# Shaping a minibinder against a DUF393 protein

The target is a DUF393 domain-containing protein from Rhodospirillales. Its binding site is a mostly helical surface of hydrophobic and charged side chains, faced by a 67-residue minibinder with three helices.

Target sequence: MPEQADRLTVFFDGQCPLCKREISFYQRCRGGDQIAWVDVADWHAHRQVAGLTKQAALARFHVRTTDGKLYNGGQAFAQLWMALPAFRPLGLLGKISAIAWLLDKAYDRFLVLRPVIQRFFR

Starting binder: DPDPDEHFGPFMLLVMVELAANFGVSKKTKKKMLKELKKKIKEAEKNGYKIAAAILKKMYSKLKAAN

Predicted structure:
């Protein structure tokens, strides 16, 4: 029984200019071709993948690892960075609980400021 | 052909580094984080990961300056 080896899956919002820019940068990094990049803005309104709804994926950055675990926020970024050789040291830092906490808090603040930041970027 | 935005690196990550510096952590936690950052900077430089090293150095500088 062949079972396709899952790749790390990154769920991103392609309609968010800041998010799209960030993801585009990572897509060009070494290792980016080994990642399944999923633009959730293309999903139909009620679509979900393995329990991840469009609404949830638009609300926060999500990454699913090959063992099927779903991460969000700062932990999701840490998983992405670990998959990119150039960013692996940063990803490994994100596994330390104090740094993971700080990354999540910084991400939460970014989300609050995102509408304002986008206004100044137009 | 390089994307002009590639020049700035991962923008969201850099903003998150700035925002993270504004959170209060204990002096003990700050010292531990600075030590781990120093280790990862050396690792990134040793392996030639210039972008990661630059981001980690920025994280170090911001955290060290935060009081």
């Amino acid at each position: 029984m062949p079972e396709q080896a899952d790749r790390l899956t990154v769920f991103f919002d392609g309609q968010c200019p800041l998010c799209k820019r960030e993801i585009s940068f990572y897509q060009r990094c070494r290792g980016g071709d080994q990642i399944a990049w999923v633009d959730v803005a293309d999903w139909h309104a009620h679509r979900q993948v393995a329990g991840l709804t469009k609404q949830a994926a638009l609300a926060r950055f999500h990454v699913r690892t090959t063992d099927g675990k779903l991460y969000n926020g700062g932990q999701a970024f840490a998983q992405l960075w670990m998959a990119l050789p150039a960013f692996r040291p940063l990803g490994l830092l994100g596994k330390i609980s104090a740094i993971a906490w700080l990354l999540d808090k910084a991400y939460d603040r970014f989300l609050v400021l995102r509408p304002v930041i986008q206004r100044f970027f137009r | 052909d390089p994307d002009p935005d590639e020049h700035f690196g991962p923008f969201m990550l850099l903003v998150m580094v700035e925002l993270a510096a504004n959170f209060g952590v204990s002096k003990k936690t700050k010292k531990k984080m600075l030590k781990e950052l120093k280790k990862k900077i050396k690792e990134a430089e040793k392996n030639g990961y210039k972008i990661a090293a630059a981001i980690l150095k920025k994280m170090y500088s911001k955290l060290k300056a935060a009081n």

Every structure here, like every gain, loss or tie, is computed rather than measured. Each variant edits the working design, meaning the best binder so far.

## Helix 1 and its flanking loops

Problem: How would you characterise the impact of F to P at position 11, with N to K at position 22, on the bound state?

Solution: It is predicted to be stabilised, and both edits are kept. Binder F11 touches target L18, I117 and F121, and its backbone hydrogen-bonds to target E22. Proline instead rests against target L18, R21 and E22. Binder position 22 has no lasting contact either way. Proline may suit the start of a helix, but neither edit can be credited alone.

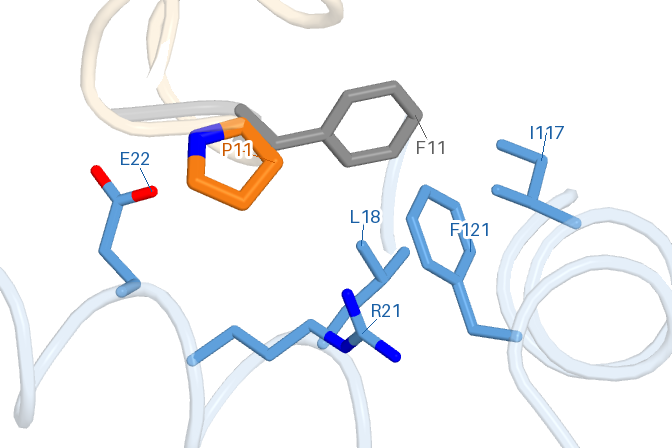
F to P at position 11 near target L18, R21, E22, I117 and F121, with the old side chain gray, the new orange and the target's residues blue. Dashes in these pictures mark polar contacts in a single prediction; the description keeps to bonds found in a majority of the models.

Problem: In which direction does H to K at position 7 push binding?

Solution: Nowhere; predicted binding stays put, as does the working design. Neither side chain steadily touches the target from this loop.

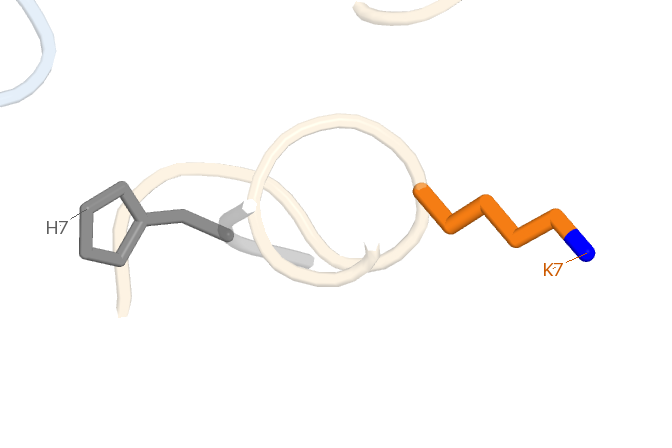
H to K at position 7, with the old binder overlaid on the new pose and no target residue nearby.

Problem: What's F to I at position 23 likely to do to binding?

Solution: Enhance it, by prediction, so the edit is kept. In this loop, phenylalanine touches target L102 and K105, while isoleucine also reaches W101, A106 and R109. The compact, branched side chain may nestle better against that target helix.

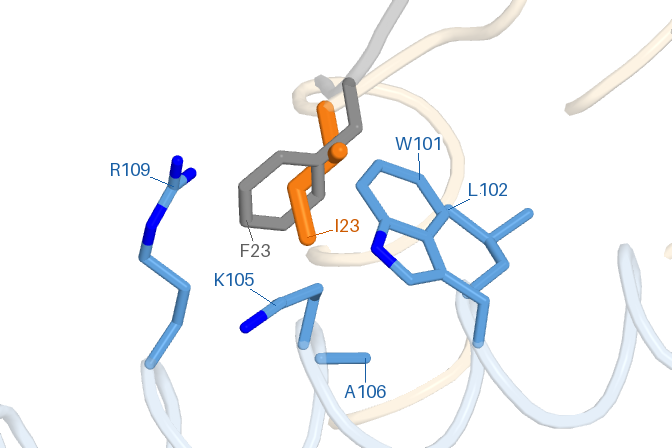
F to I at position 23, beside target W101, L102, K105, A106 and R109.

Problem: How does P to N at position 10 affect the bound state?

Solution: It is predicted to be greatly destabilised, so proline stays. From just before helix 1, binder P10 lies against target E22, F25, Y26 and F87. The variant cannot be placed reliably, perhaps because a flexible, polar residue suits this aromatic patch poorly.

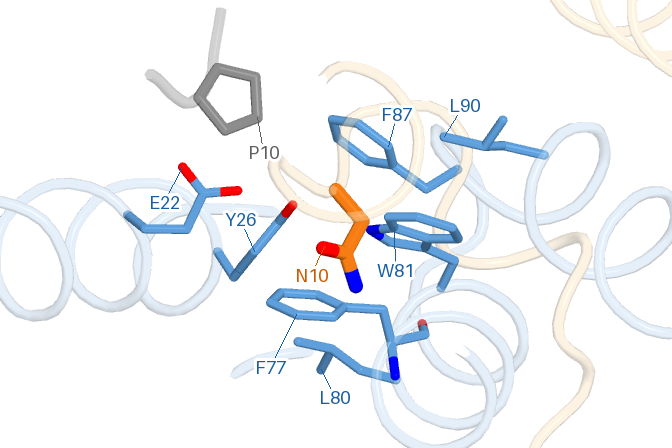
P to N at position 10, overlaid on the earlier pose among target residues including E22, Y26, W81 and F87.

## Where helices 1 and 2 meet the target

Problem: In which direction does M to I at position 33 push binding?

Solution: Upward, by prediction, and the edit joins the working design. On helix 2, methionine touches target A98, I99 and L102, while isoleucine retains only A98 and I99. The contacts do not explain the gain.

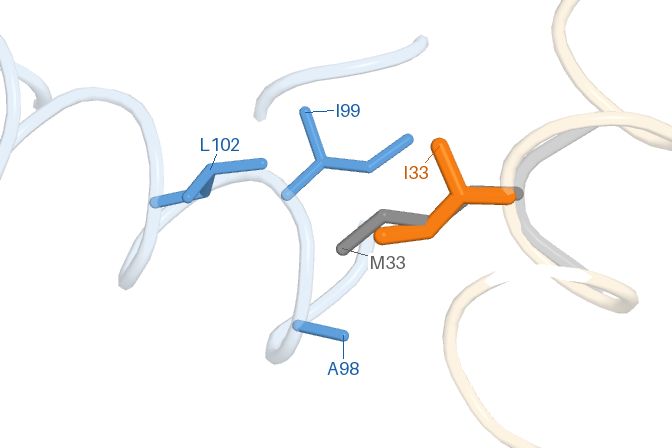
M to I at position 33, beside target A98, I99 and L102.

Problem: What are L to A at position 19 and E to H at position 36 likely to do?

Solution: Little to predicted binding, and neither is kept. On helix 1, alanine retains leucine's contacts with target A106 and R109 but loses F110 and L113. On helix 2, histidine meets target I96 as glutamate does.

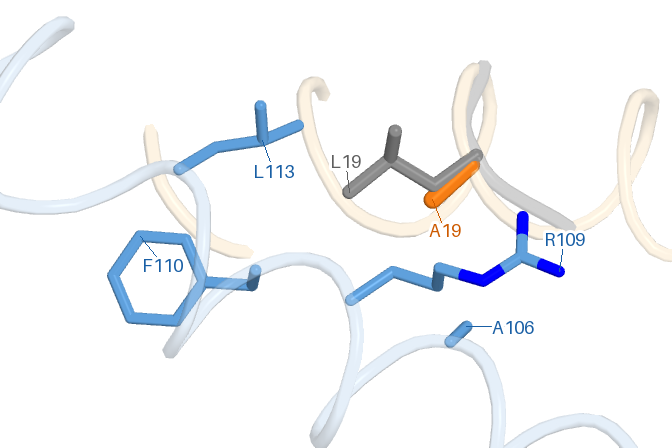
L to A at position 19, beside target A106, R109, F110 and L113.

Problem: How would you characterise the impact of V to P at position 15 and V to L at position 25?

Solution: The modelled bound state is severely destabilised, and both are dropped. Binder V15 touches target F110 and binder V25 touches target L102, but the variant finds no dependable placement. Proline may disrupt helix 1, though the loop edit could also contribute.

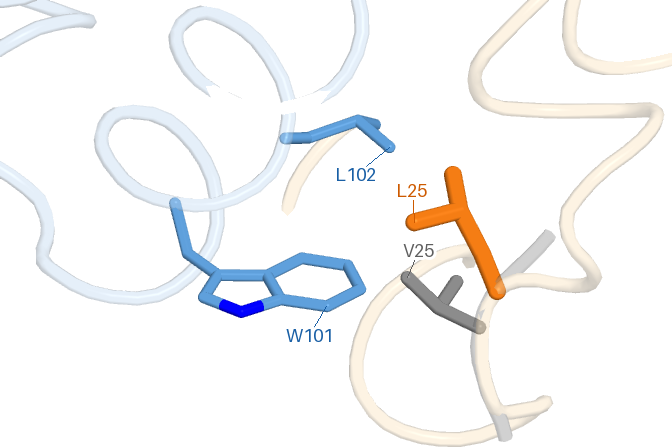
V to L at position 25, overlaid on the earlier pose beside target W101 and L102.

Problem: Which way does A to L at position 20 push binding?

Solution: Predicted binding holds level, so alanine stays. Both residues touch target L102 from helix 1. Elsewhere, small changes may cancel: binder L63 gains target L102, for example, while binder L19 loses target A106.

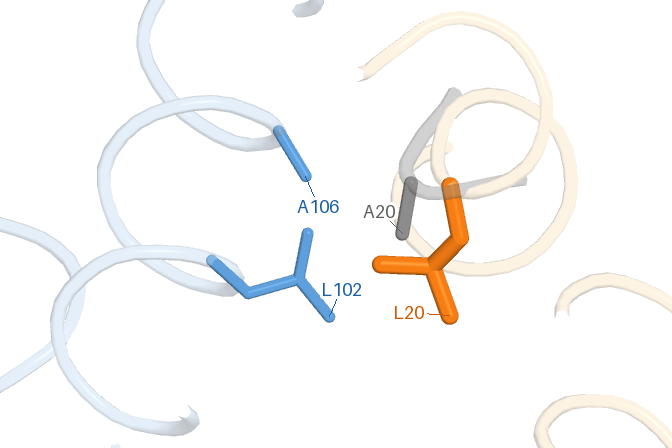
A to L at position 20, beside target L102 and A106.

Problem: What are M to A at position 12 and K to M at position 40 likely to do?

Solution: Diminish predicted binding sharply, so neither is kept. Binder M12 reaches target L18, C19, E22, F77 and F110, while binder K40 lies along target P89, L92 and L93. No trustworthy complex emerges for the variant. Alanine plausibly leaves a hydrophobic hollow unfilled, but the paired edits prevent a firm attribution.

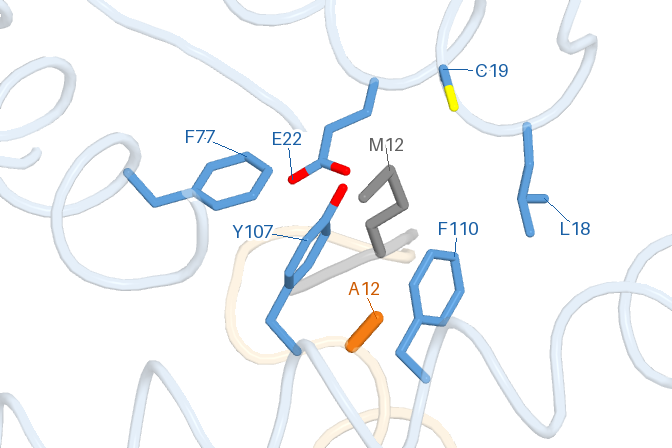
M to A at position 12, among target L18, C19, E22, F77, Y107 and F110.

Problem: How do F to Y at position 8 and V to F at position 25 affect the bound state?

Solution: It is predicted to be strongly destabilised, and both loop edits are discarded. Position 8 has no steady target contact either way. At position 25, phenylalanine keeps target L102 and adds W101, so the contacts leave the loss unexplained.

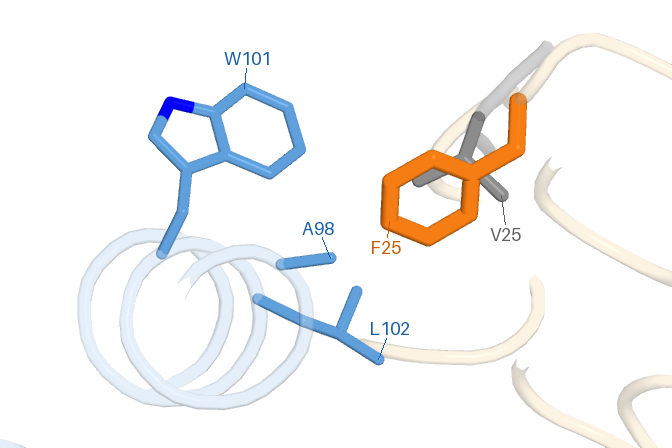
V to F at position 25, beside target A98, W101 and L102.

Problem: In which direction does K to Q at position 40 push binding?

Solution: Nowhere, by prediction, and lysine stays. Glutamine preserves the contacts from helix 2 to target P89, L92 and L93, suggesting that reach matters more here than charge.

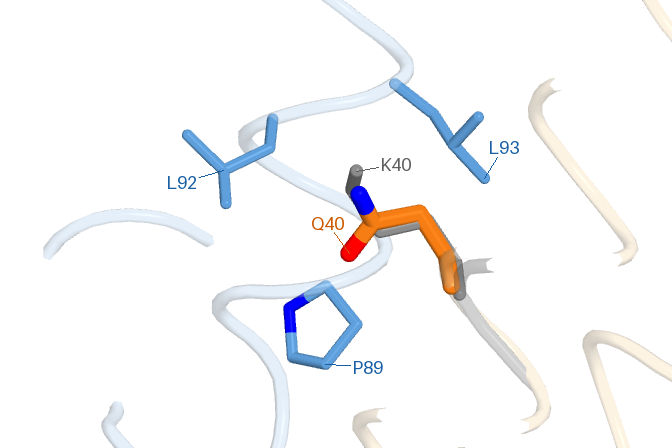
K to Q at position 40, beside target P89, L92 and L93.

## Loops and helix ends around the site

Problem: How would you characterise the impact of P to F at position 11 and I to F at position 23?

Solution: The computed bound state is much less stable, and neither reversal is kept. Binder F11 regains target I117, F121 and the backbone bond to E22, while binder P10 loses its contact with target E22. Binder F23 keeps isoleucine's partners except target A106. Either edit could contribute.

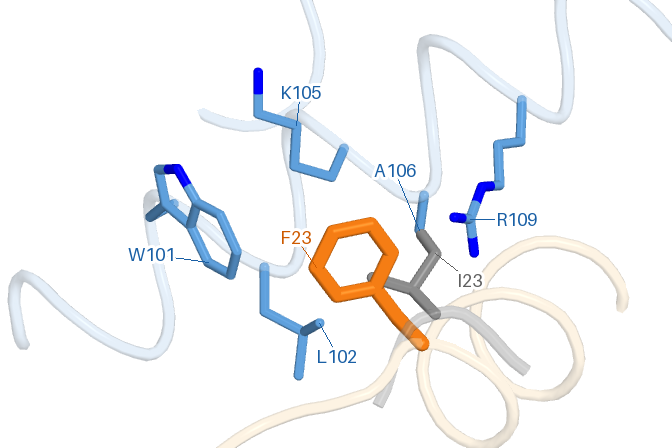
I to F at position 23, beside target W101, L102, K105, A106 and R109.

Problem: Which way do P to M at position 4 and A to F at position 44 push binding?

Solution: Steeply downward, by prediction, so both are dropped. Loop position 4 stays free of steady target contact. On helix 2, binder A44 only grazes target P89, whereas phenylalanine presses on P89 and L93. Meanwhile binder M12, L13 and M16 lose target C19, L90 and F77, respectively. Added bulk may unseat helix 1, though the edits are not separated.

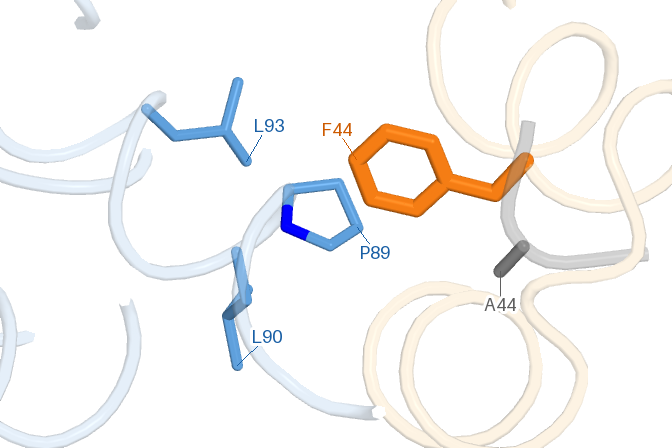
A to F at position 44, beside target P89, L90 and L93.

Problem: What's I to F at position 23 likely to do on its own?

Solution: Greatly diminish predicted binding, so isoleucine stays. Phenylalanine holds target L102 and K105 but loses W101, A106 and R109. It misses target A106 in every design that carries it, suggesting that isoleucine's advantage lies in its shape.

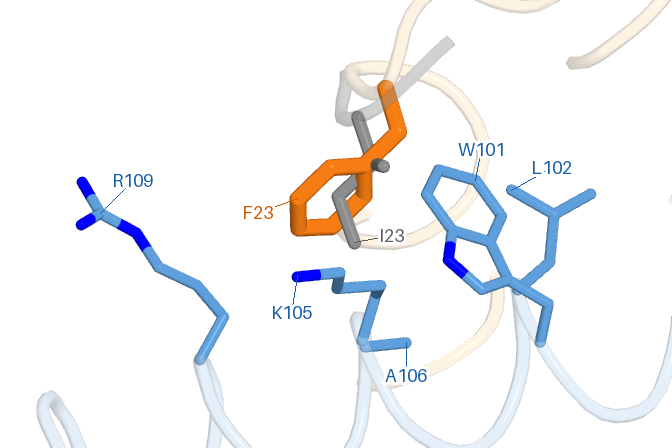
I to F at position 23, with target W101, L102, K105, A106 and R109.

Problem: How do G to A at position 24 and K to N at position 40 affect the bound state?

Solution: It is predicted to be destabilised, and neither is kept. The loop glycine brushes target W101 and L102, and alanine only W101. Asparagine keeps target L93 but loses P89 and L92. It may be too short where glutamine suffices, or the loop may need glycine's flexibility.

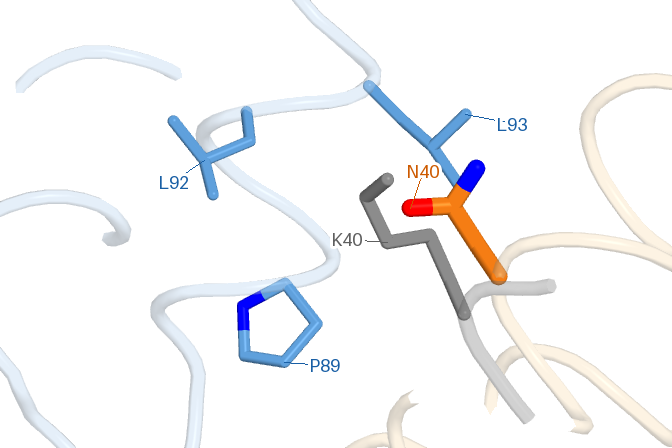
K to N at position 40, beside target P89, L92 and L93.

Problem: In which direction do L to I at position 37 and Y to L at position 49 push binding?

Solution: Upward, by prediction, and both enter the working design. On helix 2, isoleucine settles against target L93, which leucine only skims. Loop position 49 shifts from target P85 and A86 to A86 and P89. Binder P2 also gains target F25, R28 and C29. A closer hydrophobic fit may explain the gain, which belongs to the pair.

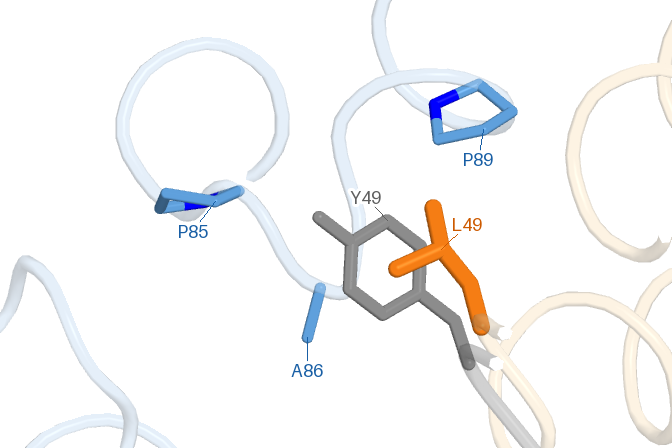
Y to L at position 49, beside target P85, A86 and P89.

Problem: What's P to Y at position 2 likely to do to binding?

Solution: Nothing much is predicted, and proline stays. Tyrosine gives up this loop's contacts with target F25, R28 and C29, so they probably contribute little.

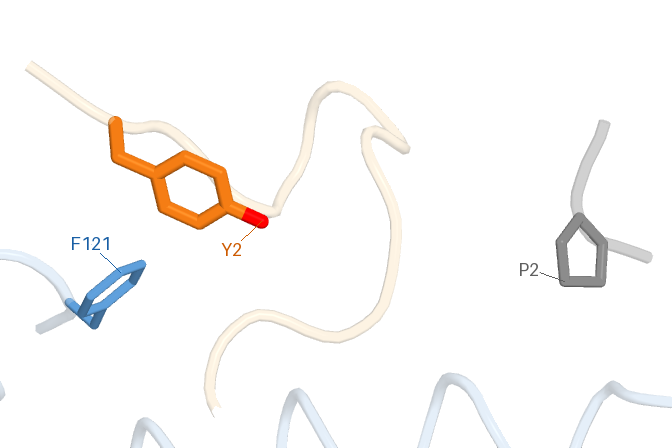
P to Y at position 2, with the old binder overlaid on the new pose and target F121 drawn.

## The interface as a whole

The best design carries binder P11, K22, I23, I33, I37 and L49. It is predicted to bind far better than the start, and its interface is modelled with confidence.

Final binder: DPDPDEHFGPPMLLVMVELAAKIGVSKKTKKKILKEIKKKIKEAEKNGLKIAAAILKKMYSKLKAAN

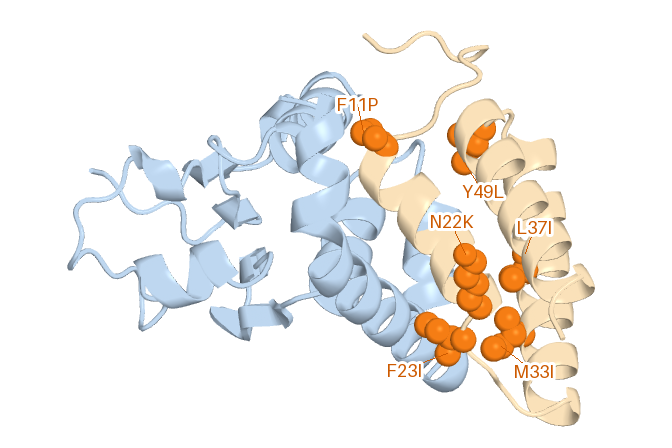
The final complex, with the target pale blue, the binder pale orange and side chains that differ from the start as orange spheres.

The predictions favor an interface built around helix 1. Binder P10 meets the target's aromatic patch, and hydrophobic binder M12, L13 and M16 cover target F77, W81, Y107 and F110. The backbones of binder M12 and L13 hydrogen-bond to target E22.

Around that core, they favor isoleucine at binder positions 23 and 33, and a side chain with the reach of lysine or glutamine at 40. Binder P11 with K22, and I37 with L49, are supported as pairs.

They argue against asparagine at binder position 10 and phenylalanine at 23. Paired edits also cast suspicion on alanine at 12, proline at 15, larger residues at 25 or 44, and asparagine at 40. Overall, the modelled target favors well-fitted hydrophobic side chains, and extra contacts alone are no promise of a gain.